The target is a DUF1320 domain-containing protein from Burkholderiales.

Target sequence: MPYVDQAALERRYGIEEVAQRLSMLPAGGLGDIVRDATSMIDGYLASKYALPLAQVPEALVGYACAIARYKLLGDAVTENARAQYVDAVSWLRDVAAGRVVLQQVAPVPGNSPDTVVMLAPTERLFGRSGRP

Starting nanobody, numbered sequentially along the chain: QVQLQESGGGLVQPGGSLRLSCAASGFTISSYFMRWYRQAPGEEREFVAFITPDSDFTNYADSVKGRFTISRDNGKNTLYLQMNSLKPEDTAVYFCVAYLGYGRSSWGQGTQVTVSS

Predicted starting complex, target first:
């Protein structure tokens, strides 16, 4: 189940950017990018979570968009897009390590003690802003 | 078609070392997240380690961090687990796992590691 689609990219980055980059892709190129981003994300999550996720956090959709945009931009990658990609990968590594805990019904079997009983504070999912 | 075969298990004394191997056929491991899991008698399968397709990131269960090292040799299409400073609680059947995407995984049949004191 993909975490990102064209509509999500358009909402975050604008219709013009997405259309321009899609016009430069070979046929099926967006599908490949979505599959690659999804497989990458699933790879980081599978040690801690049953897939597909029962609940996909909004933060994960945002990071999936950053990953897909990075791949979509290709040789036109800006420093901003690169930074967002790096942040997304860093966040995924934190999830895999158990430093960030996703809100789910149950964790992946066989790795229970590290992730099962605690949800991370929202500041790790979205940063520390607004936290009392 | 997709097949994983573990080897290198055995009996070892506490503090000893073993190197597990997992030979893959029917696919190229360099494209996939590769993992080790283990299962002690009467217990659920437990995550041990994973390595990213490009090998630039590894992650370990807290119980093995600093003692175990996951690696791969893409030229031999083989995944490894170097296990040092072994303890009796590491006794388990160890499984090689390839994450194929979309919730699908391929599992080996396992290799027994026994650490006796």

All structures and outcomes here are computed predictions, not binding measurements.

Problem: The binder's Phe33 rests against target Met40, Gly43 and Tyr44, its Asp56 forms a salt bridge with target Arg93, and its Gly103 has no regular partner. What does F33Y/D56L/G103S do?

Solution: The mutant is predicted to weaken binding, so the starting design remains the parent sequence. It cannot be placed reliably on the target, but leucine cannot form a salt bridge, which may contribute.

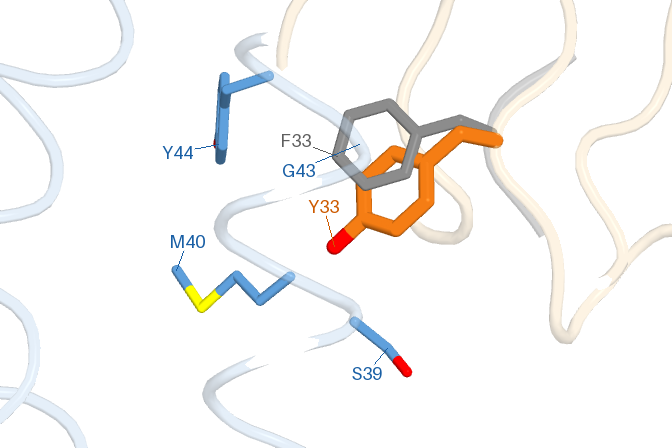
F33Y overlaid on the parent pose, with the old side chain gray, the new one orange, and target Met40, Gly43 and Tyr44 blue. Throughout, dashed lines are the polar contacts of just the one model drawn; the text counts only contacts that most of the models share.

Problem: In the binder's CDR2, Phe50 touches target Ala96, and Phe57 lies against target Tyr44 and Arg93. How does F50V/F57L fare?

Solution: The pair is computed to be unfavorable and is dropped. Its contacts are uncertain, though smaller aliphatic side chains probably cover this helical surface less fully than the rings.

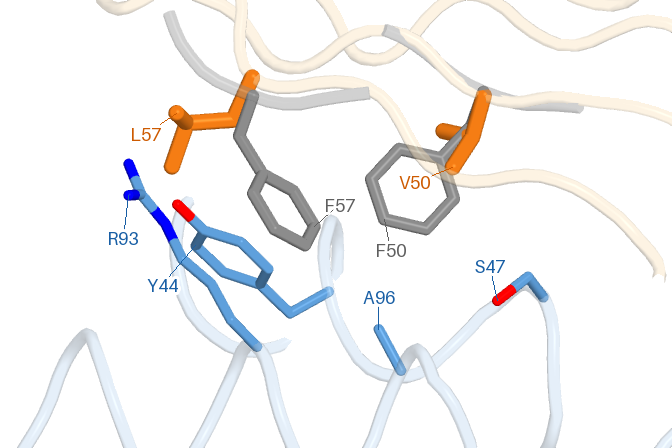
F50V/F57L on the parent pose, with target Tyr44, Ser47, Arg93 and Ala96.

Problem: Binder Asp56 pairs with target Arg93, while binder Tyr102 only grazes the target around Met1 and Asp42. What follows from D56Y/Y102W?

Solution: Weaker binding is predicted, and the parent sequence stays. No dependable pose emerges; plausibly, the extra aromatic bulk does not repay the loss of a charge pair.

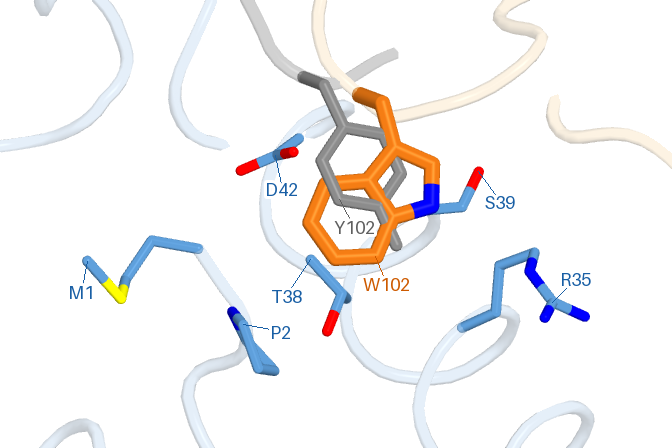
Y102W near target Met1, Arg35, Thr38, Ser39 and Asp42.

Problem: Binder Thr52 sits against target Tyr44, and binder Asp56 bridges to target Arg93. What is the effect of T52N/D56E?

Solution: This mutant is predicted to weaken binding and is set aside, its geometry unresolved. The negative charge survives, so the cause may be glutamate's extra length or the loss of threonine's methyl group.

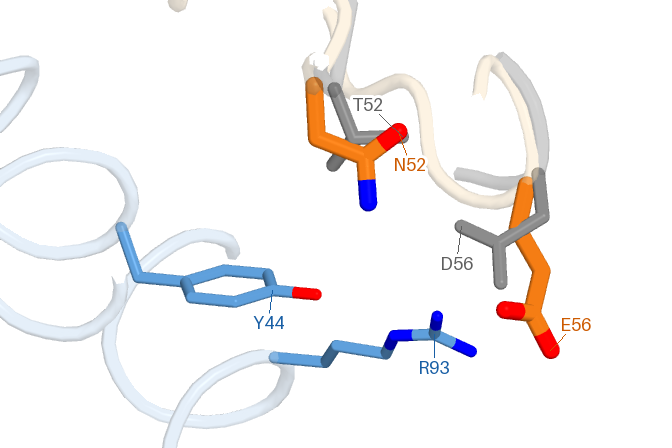
T52N/D56E on the parent pose, beside target Tyr44 and Arg93.

Problem: In the binder's CDR3, Tyr102 brushes target Met1, Arg35, Thr38, Ser39 and Asp42, and Gly103 makes no lasting contact. What does Y102R/G103S do?

Solution: It is predicted to strengthen binding and becomes the parent sequence. The binder shifts, and its Arg102 lies against target Met1 and Asp42, hydrogen-bonding to the former's backbone and forming a salt bridge with the latter. Binder Ser103 finds no steady partner, so arginine's long, positive side chain is the likelier cause, although neither substitution is tested alone.

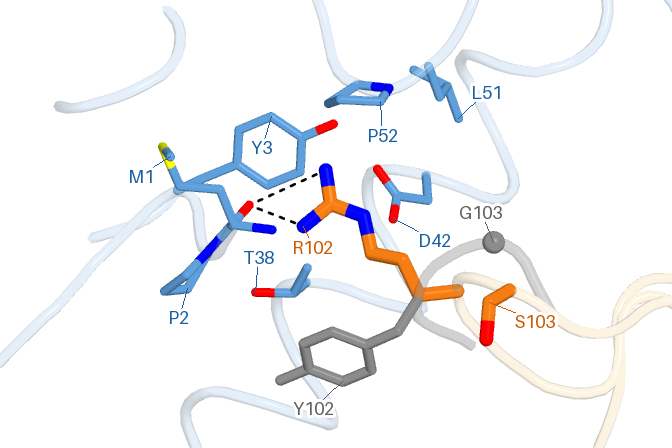
Y102R/G103S with target Met1, Tyr3, Asp42 and Pro52.

Problem: Binder Phe33 covers target Met40, Gly43 and Tyr44, binder Phe57 meets target Tyr44 and Arg93, and binder Tyr99 touches target Asp42. How does F33M/F57I/Y99M compare?

Solution: It is computed to be strongly unfavorable and is discarded. The model cannot settle on a placement, perhaps because flexible or branched chains replace flat rings that fit against the target's helices.

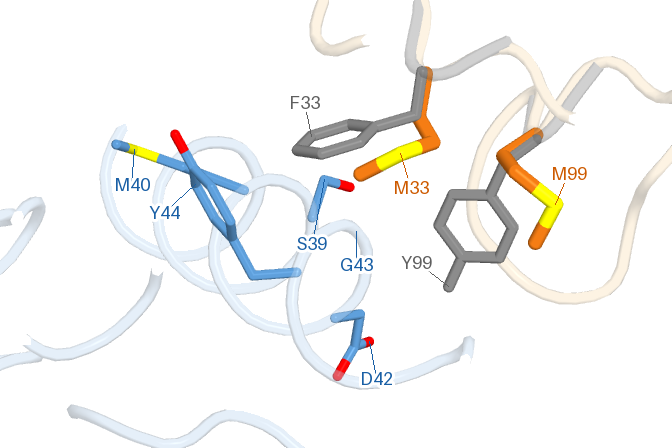
F33M and Y99M on the parent pose, near target Met40, Asp42, Gly43 and Tyr44.

Problem: Binder Pro53 has no consistent contact, while binder Arg102 engages target Met1 and Asp42. What happens with P53D/R102F?

Solution: Binding is predicted to weaken sharply, and neither substitution is kept. The new contacts are unknown, but phenylalanine cannot supply arginine's charge or side-chain hydrogen bonds, and removing proline may loosen CDR2.

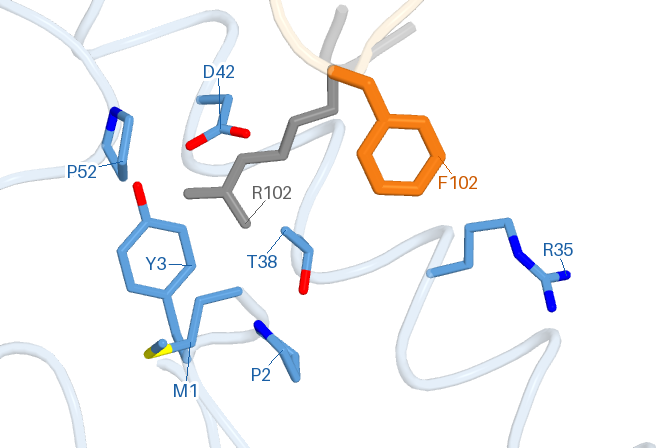
R102F on the parent pose, with target Met1, Tyr3 and Asp42.

Problem: F33L/F50L/R102I changes the binder's Phe33, on target Met40, Gly43 and Tyr44; its Phe50, on target Tyr44, Ser47 and Ala96; and its Arg102, on target Met1 and Asp42. What is the result?

Solution: The mutant is computed to be highly unfavorable, leaving the parent sequence in place. It has no trustworthy pose. Hydrophobic character alone seems unable to replace the rings and the salt bridge together.

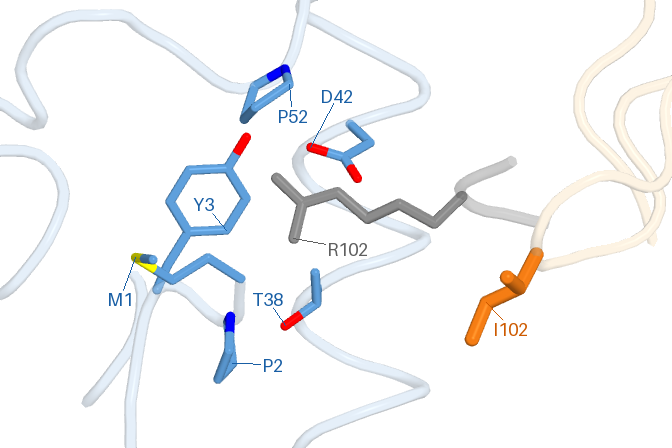
R102I on the parent pose, near target Met1, Tyr3 and Asp42.

Problem: Binder Tyr32 lacks a regular partner, binder Tyr99 touches target Asp42, and binder Arg102 holds target Met1 and Asp42. How does Y32N/Y99H/R102Y fare?

Solution: It is predicted to weaken binding and is not retained. Its placement is unclear, but restoring tyrosine at binder position 102 removes the charge pair, a plausible part of the cost.

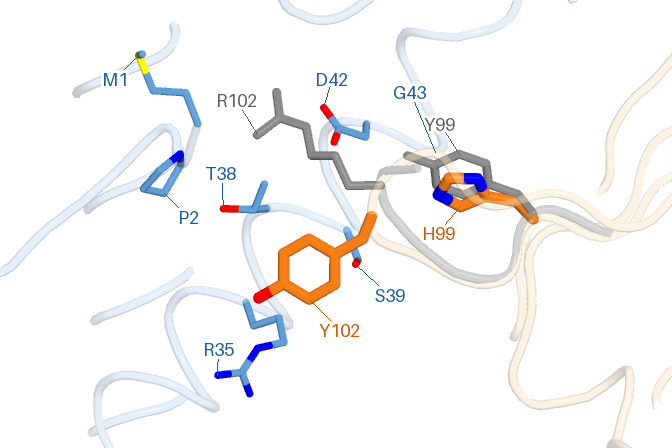
Y99H and R102Y on the parent pose, with target Met1, Ser39, Asp42 and Gly43.

Problem: Binder Phe57 lies against target Tyr44 and Arg93, whereas binder Leu100 and Ser105 make no persistent contact. What does F57Y/L100I/S105I do?

Solution: The combination is computed to be favorable, and all three substitutions carry forward. Binder Tyr57 keeps the ring's packing and adds a hydrogen bond to the backbone of target Arg93. Neither isoleucine has a steady contact here, which points to the new hydroxyl without proving it responsible.

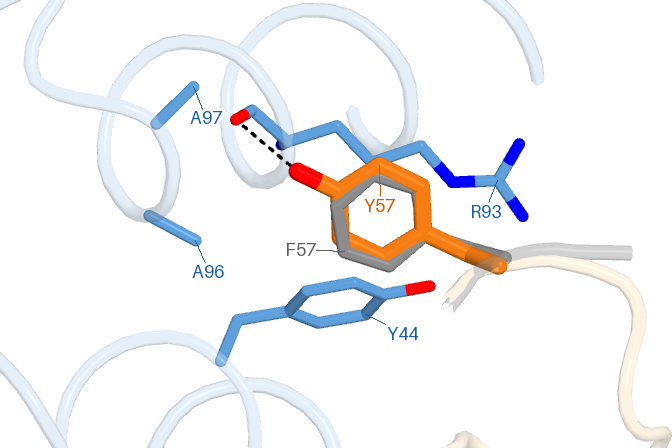
F57Y beside target Tyr44, Arg93, Ala96 and Ala97.

Problem: Binder Phe33 covers target Met40, Gly43 and Tyr44, binder Arg35 hydrogen-bonds to that glycine's backbone, and binder Phe50 meets target Tyr44 and Ala96. What about F33S/R35K/F50Y?

Solution: Much weaker binding is predicted, so the parent sequence stands. Without a credible pose, the reasons are guesses: serine may leave a gap, lysine may miss the backbone, or the added hydroxyl may lack room.

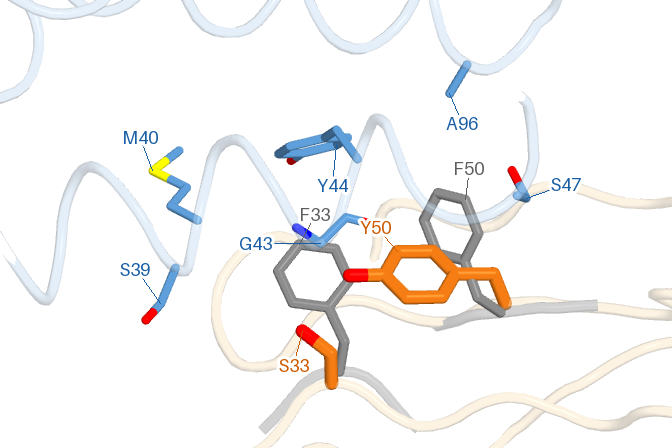
F33S and F50Y on the parent pose, near target Met40, Gly43, Tyr44 and Ala96.

Problem: Binder Tyr99 rests on target Asp42. What happens when Y99F removes its hydroxyl?

Solution: The substitution is predicted to strengthen binding and joins the parent sequence. The pose adjusts, binder Phe99 contacts target Asp42, Gly43 and Ala46, and binder Arg102 gains packing against target Pro52. A nonpolar ring probably settles more easily over the small glycine and alanine on this helix.

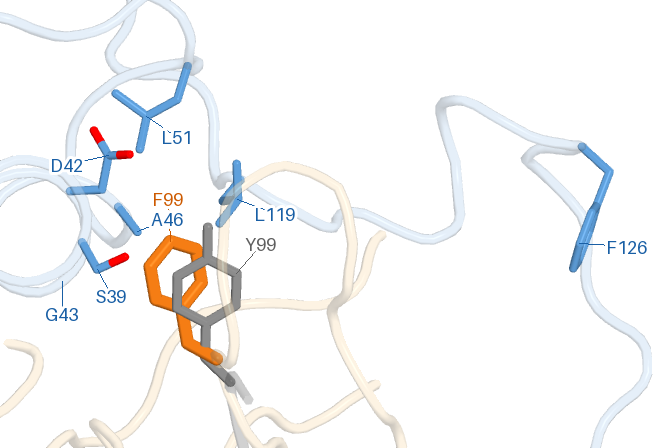
Y99F with target Asp42, Gly43, Ala46 and Leu119.

Problem: Binder Ile100 skims target Ser39. Binder Arg102 hydrogen-bonds to target Met1 and Tyr3, pairs with target Asp42 and leans on target Pro52. How does I100Y/R102F compare?

Solution: The mutant is computed to be very unfavorable and is rejected. In an altered pose, binder Tyr100 only grazes target Arg35, Asp36 and Ser39, and binder Phe102 hardly reaches target Met1 and Asp42. Binder Phe33 also loses target Met40. Trading a polar network for glancing contacts likely explains the decline.

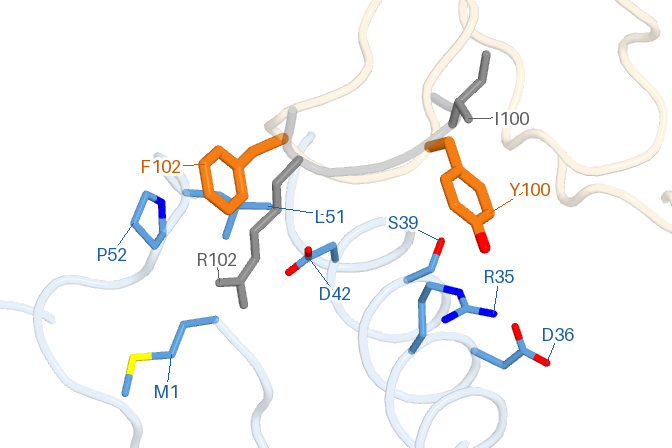
I100Y/R102F near target Met1, Arg35, Asp36, Ser39 and Asp42.

Problem: Binder Phe33 covers target Met40, Gly43 and Tyr44, binder Arg102 engages the target around Asp42, and binder Ile105 now touches target Leu119. What does F33P/R102F/I105P do?

Solution: It is predicted to weaken binding greatly and is left behind, with no reliable arrangement to inspect. Besides the lost ring at binder position 33 and the lost charge, the prolines may distort the backbone.

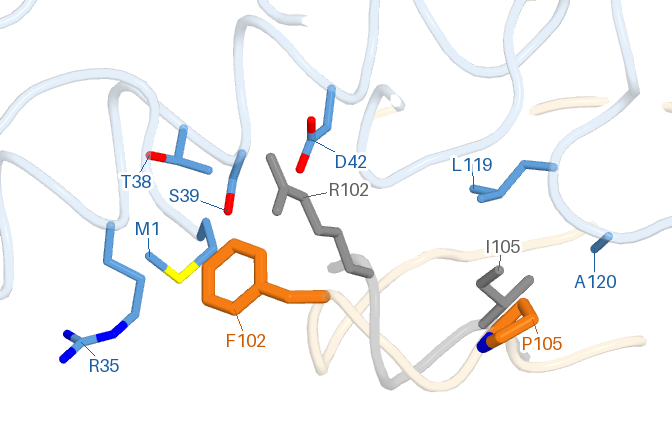
R102F and I105P on the parent pose, with target Met1, Asp42, Leu119 and Ala120.

Problem: Binder Asn59 touches target Ala96 and hydrogen-bonds to its backbone. What is the effect of N59V?

Solution: This single substitution is computed to be strongly unfavorable, so asparagine stays. Valine still touches target Ala96, but its side chain cannot hydrogen-bond. The binder moves, its Asp56 loses the salt bridge to target Arg93, and its Tyr57 loses both target Tyr44 and the bond to the Arg93 backbone. The amide thus appears to hold CDR2 in register.

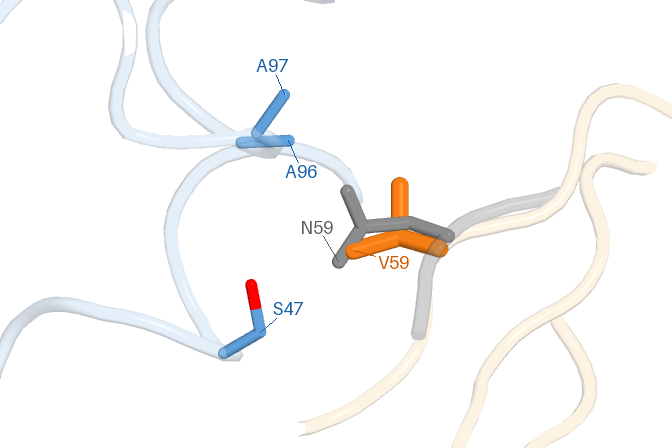
N59V beside target Ser47, Ala96 and Ala97.

Problem: Binder Phe50 meets target Tyr44 and Ala96, binder Asn59 bonds to that alanine's backbone, and binder Arg102 pairs with target Asp42. How does F50I/N59Y/R102F fare?

Solution: Binding is predicted to weaken substantially, and the parent sequence is unchanged. The contacts cannot be assigned, though disturbing polar anchors in both CDR2 and CDR3 is a likely cause.

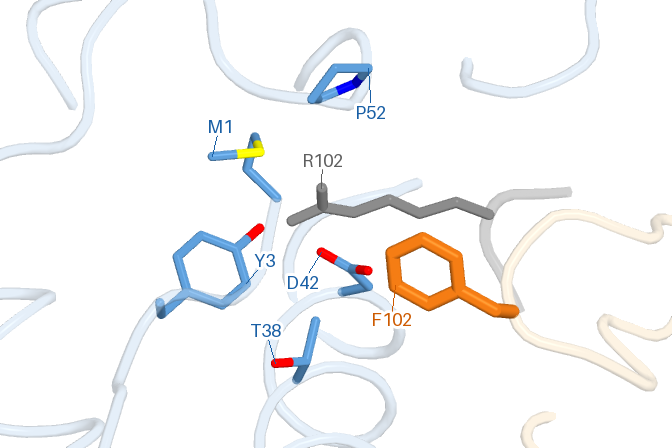
R102F on the parent pose, among target Met1, Tyr3, Asp42 and Pro52.

Problem: Binder Phe50 lies against target Tyr44 and Ala96. What does F50L do alone?

Solution: It is computed to be highly unfavorable and is not adopted. No convincing pose is found. Since leucine is also hydrophobic, the ring's size and flatness probably matter here.

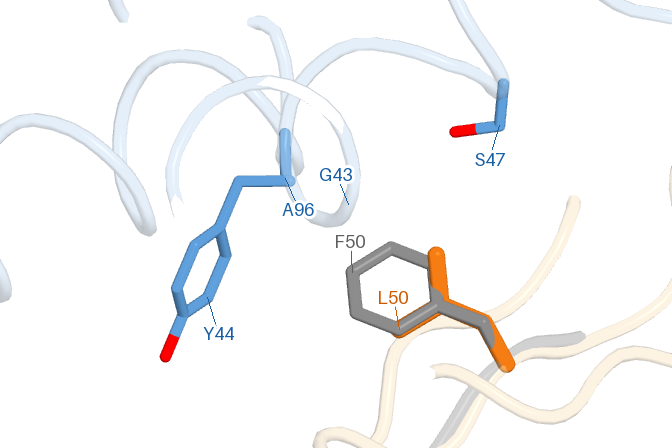
F50L on the parent pose, with target Gly43, Tyr44, Ser47 and Ala96.

Problem: Binder Tyr57 rests on target Tyr44 and Arg93 and hydrogen-bonds to the latter's backbone. What follows from Y57L?

Solution: The substitution is predicted to weaken binding severely, so tyrosine remains. The mutant's placement is uncertain, but leucine lacks both ring and hydroxyl, and either loss could contribute.

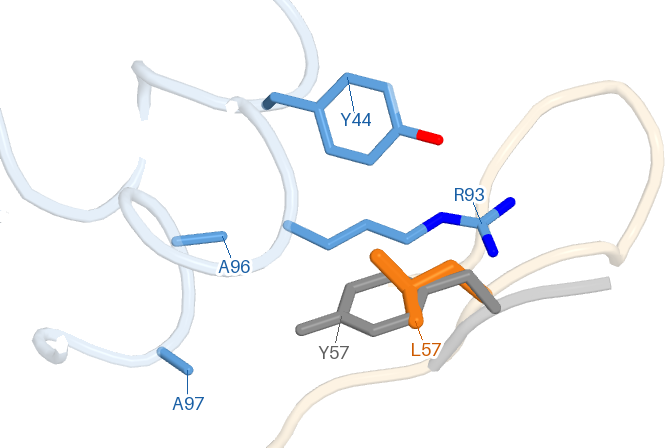
Y57L on the parent pose, near target Tyr44, Arg93 and Ala96.

The best design carries F57Y/Y99F/L100I/Y102R/G103S/S105I. It is predicted to bind far better than the start, with a confidently modelled interface.

Final sequence: QVQLQESGGGLVQPGGSLRLSCAASGFTISSYFMRWYRQAPGEEREFVAFITPDSDYTNYADSVKGRFTISRDNGKNTLYLQMNSLKPEDTAVYFCVAFIGRSRISWGQGTQVTVSS

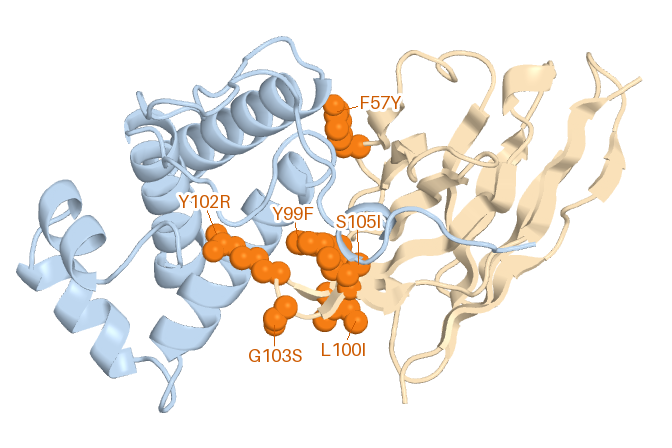
The final complex, with the target pale blue, the binder pale orange and the substituted side chains as orange spheres.

The predictions favor a binder that lays aromatic rings across the target's helices: Phe33 on target Met40, Gly43 and Tyr44, Phe50 on target Tyr44 and Ala96, Tyr57 on target Tyr44 and Arg93, and Phe99 on target Asp42, Gly43 and Ala46. Single substitutions support the choices at binder positions 50, 57 and 99, while the case for Phe33 rests on combined mutants. Binder Phe47, Thr52 and Ile105 add packing against target Ser47, Tyr44 and Leu119, respectively.

Around these rings, the predictions favor specific polar side chains on the binder: Arg102 for target Asp42, Met1 and Tyr3, Asn59 for the backbone of target Ala96, Asp56 for target Arg93, and Arg35 for the backbone of target Gly43. Of these, only Asn59 is tested alone. The computed results argue against swapping the rings for aliphatic chains, restoring the hydroxyl at binder position 99, or putting hydrophobic residues in place of the polar anchors.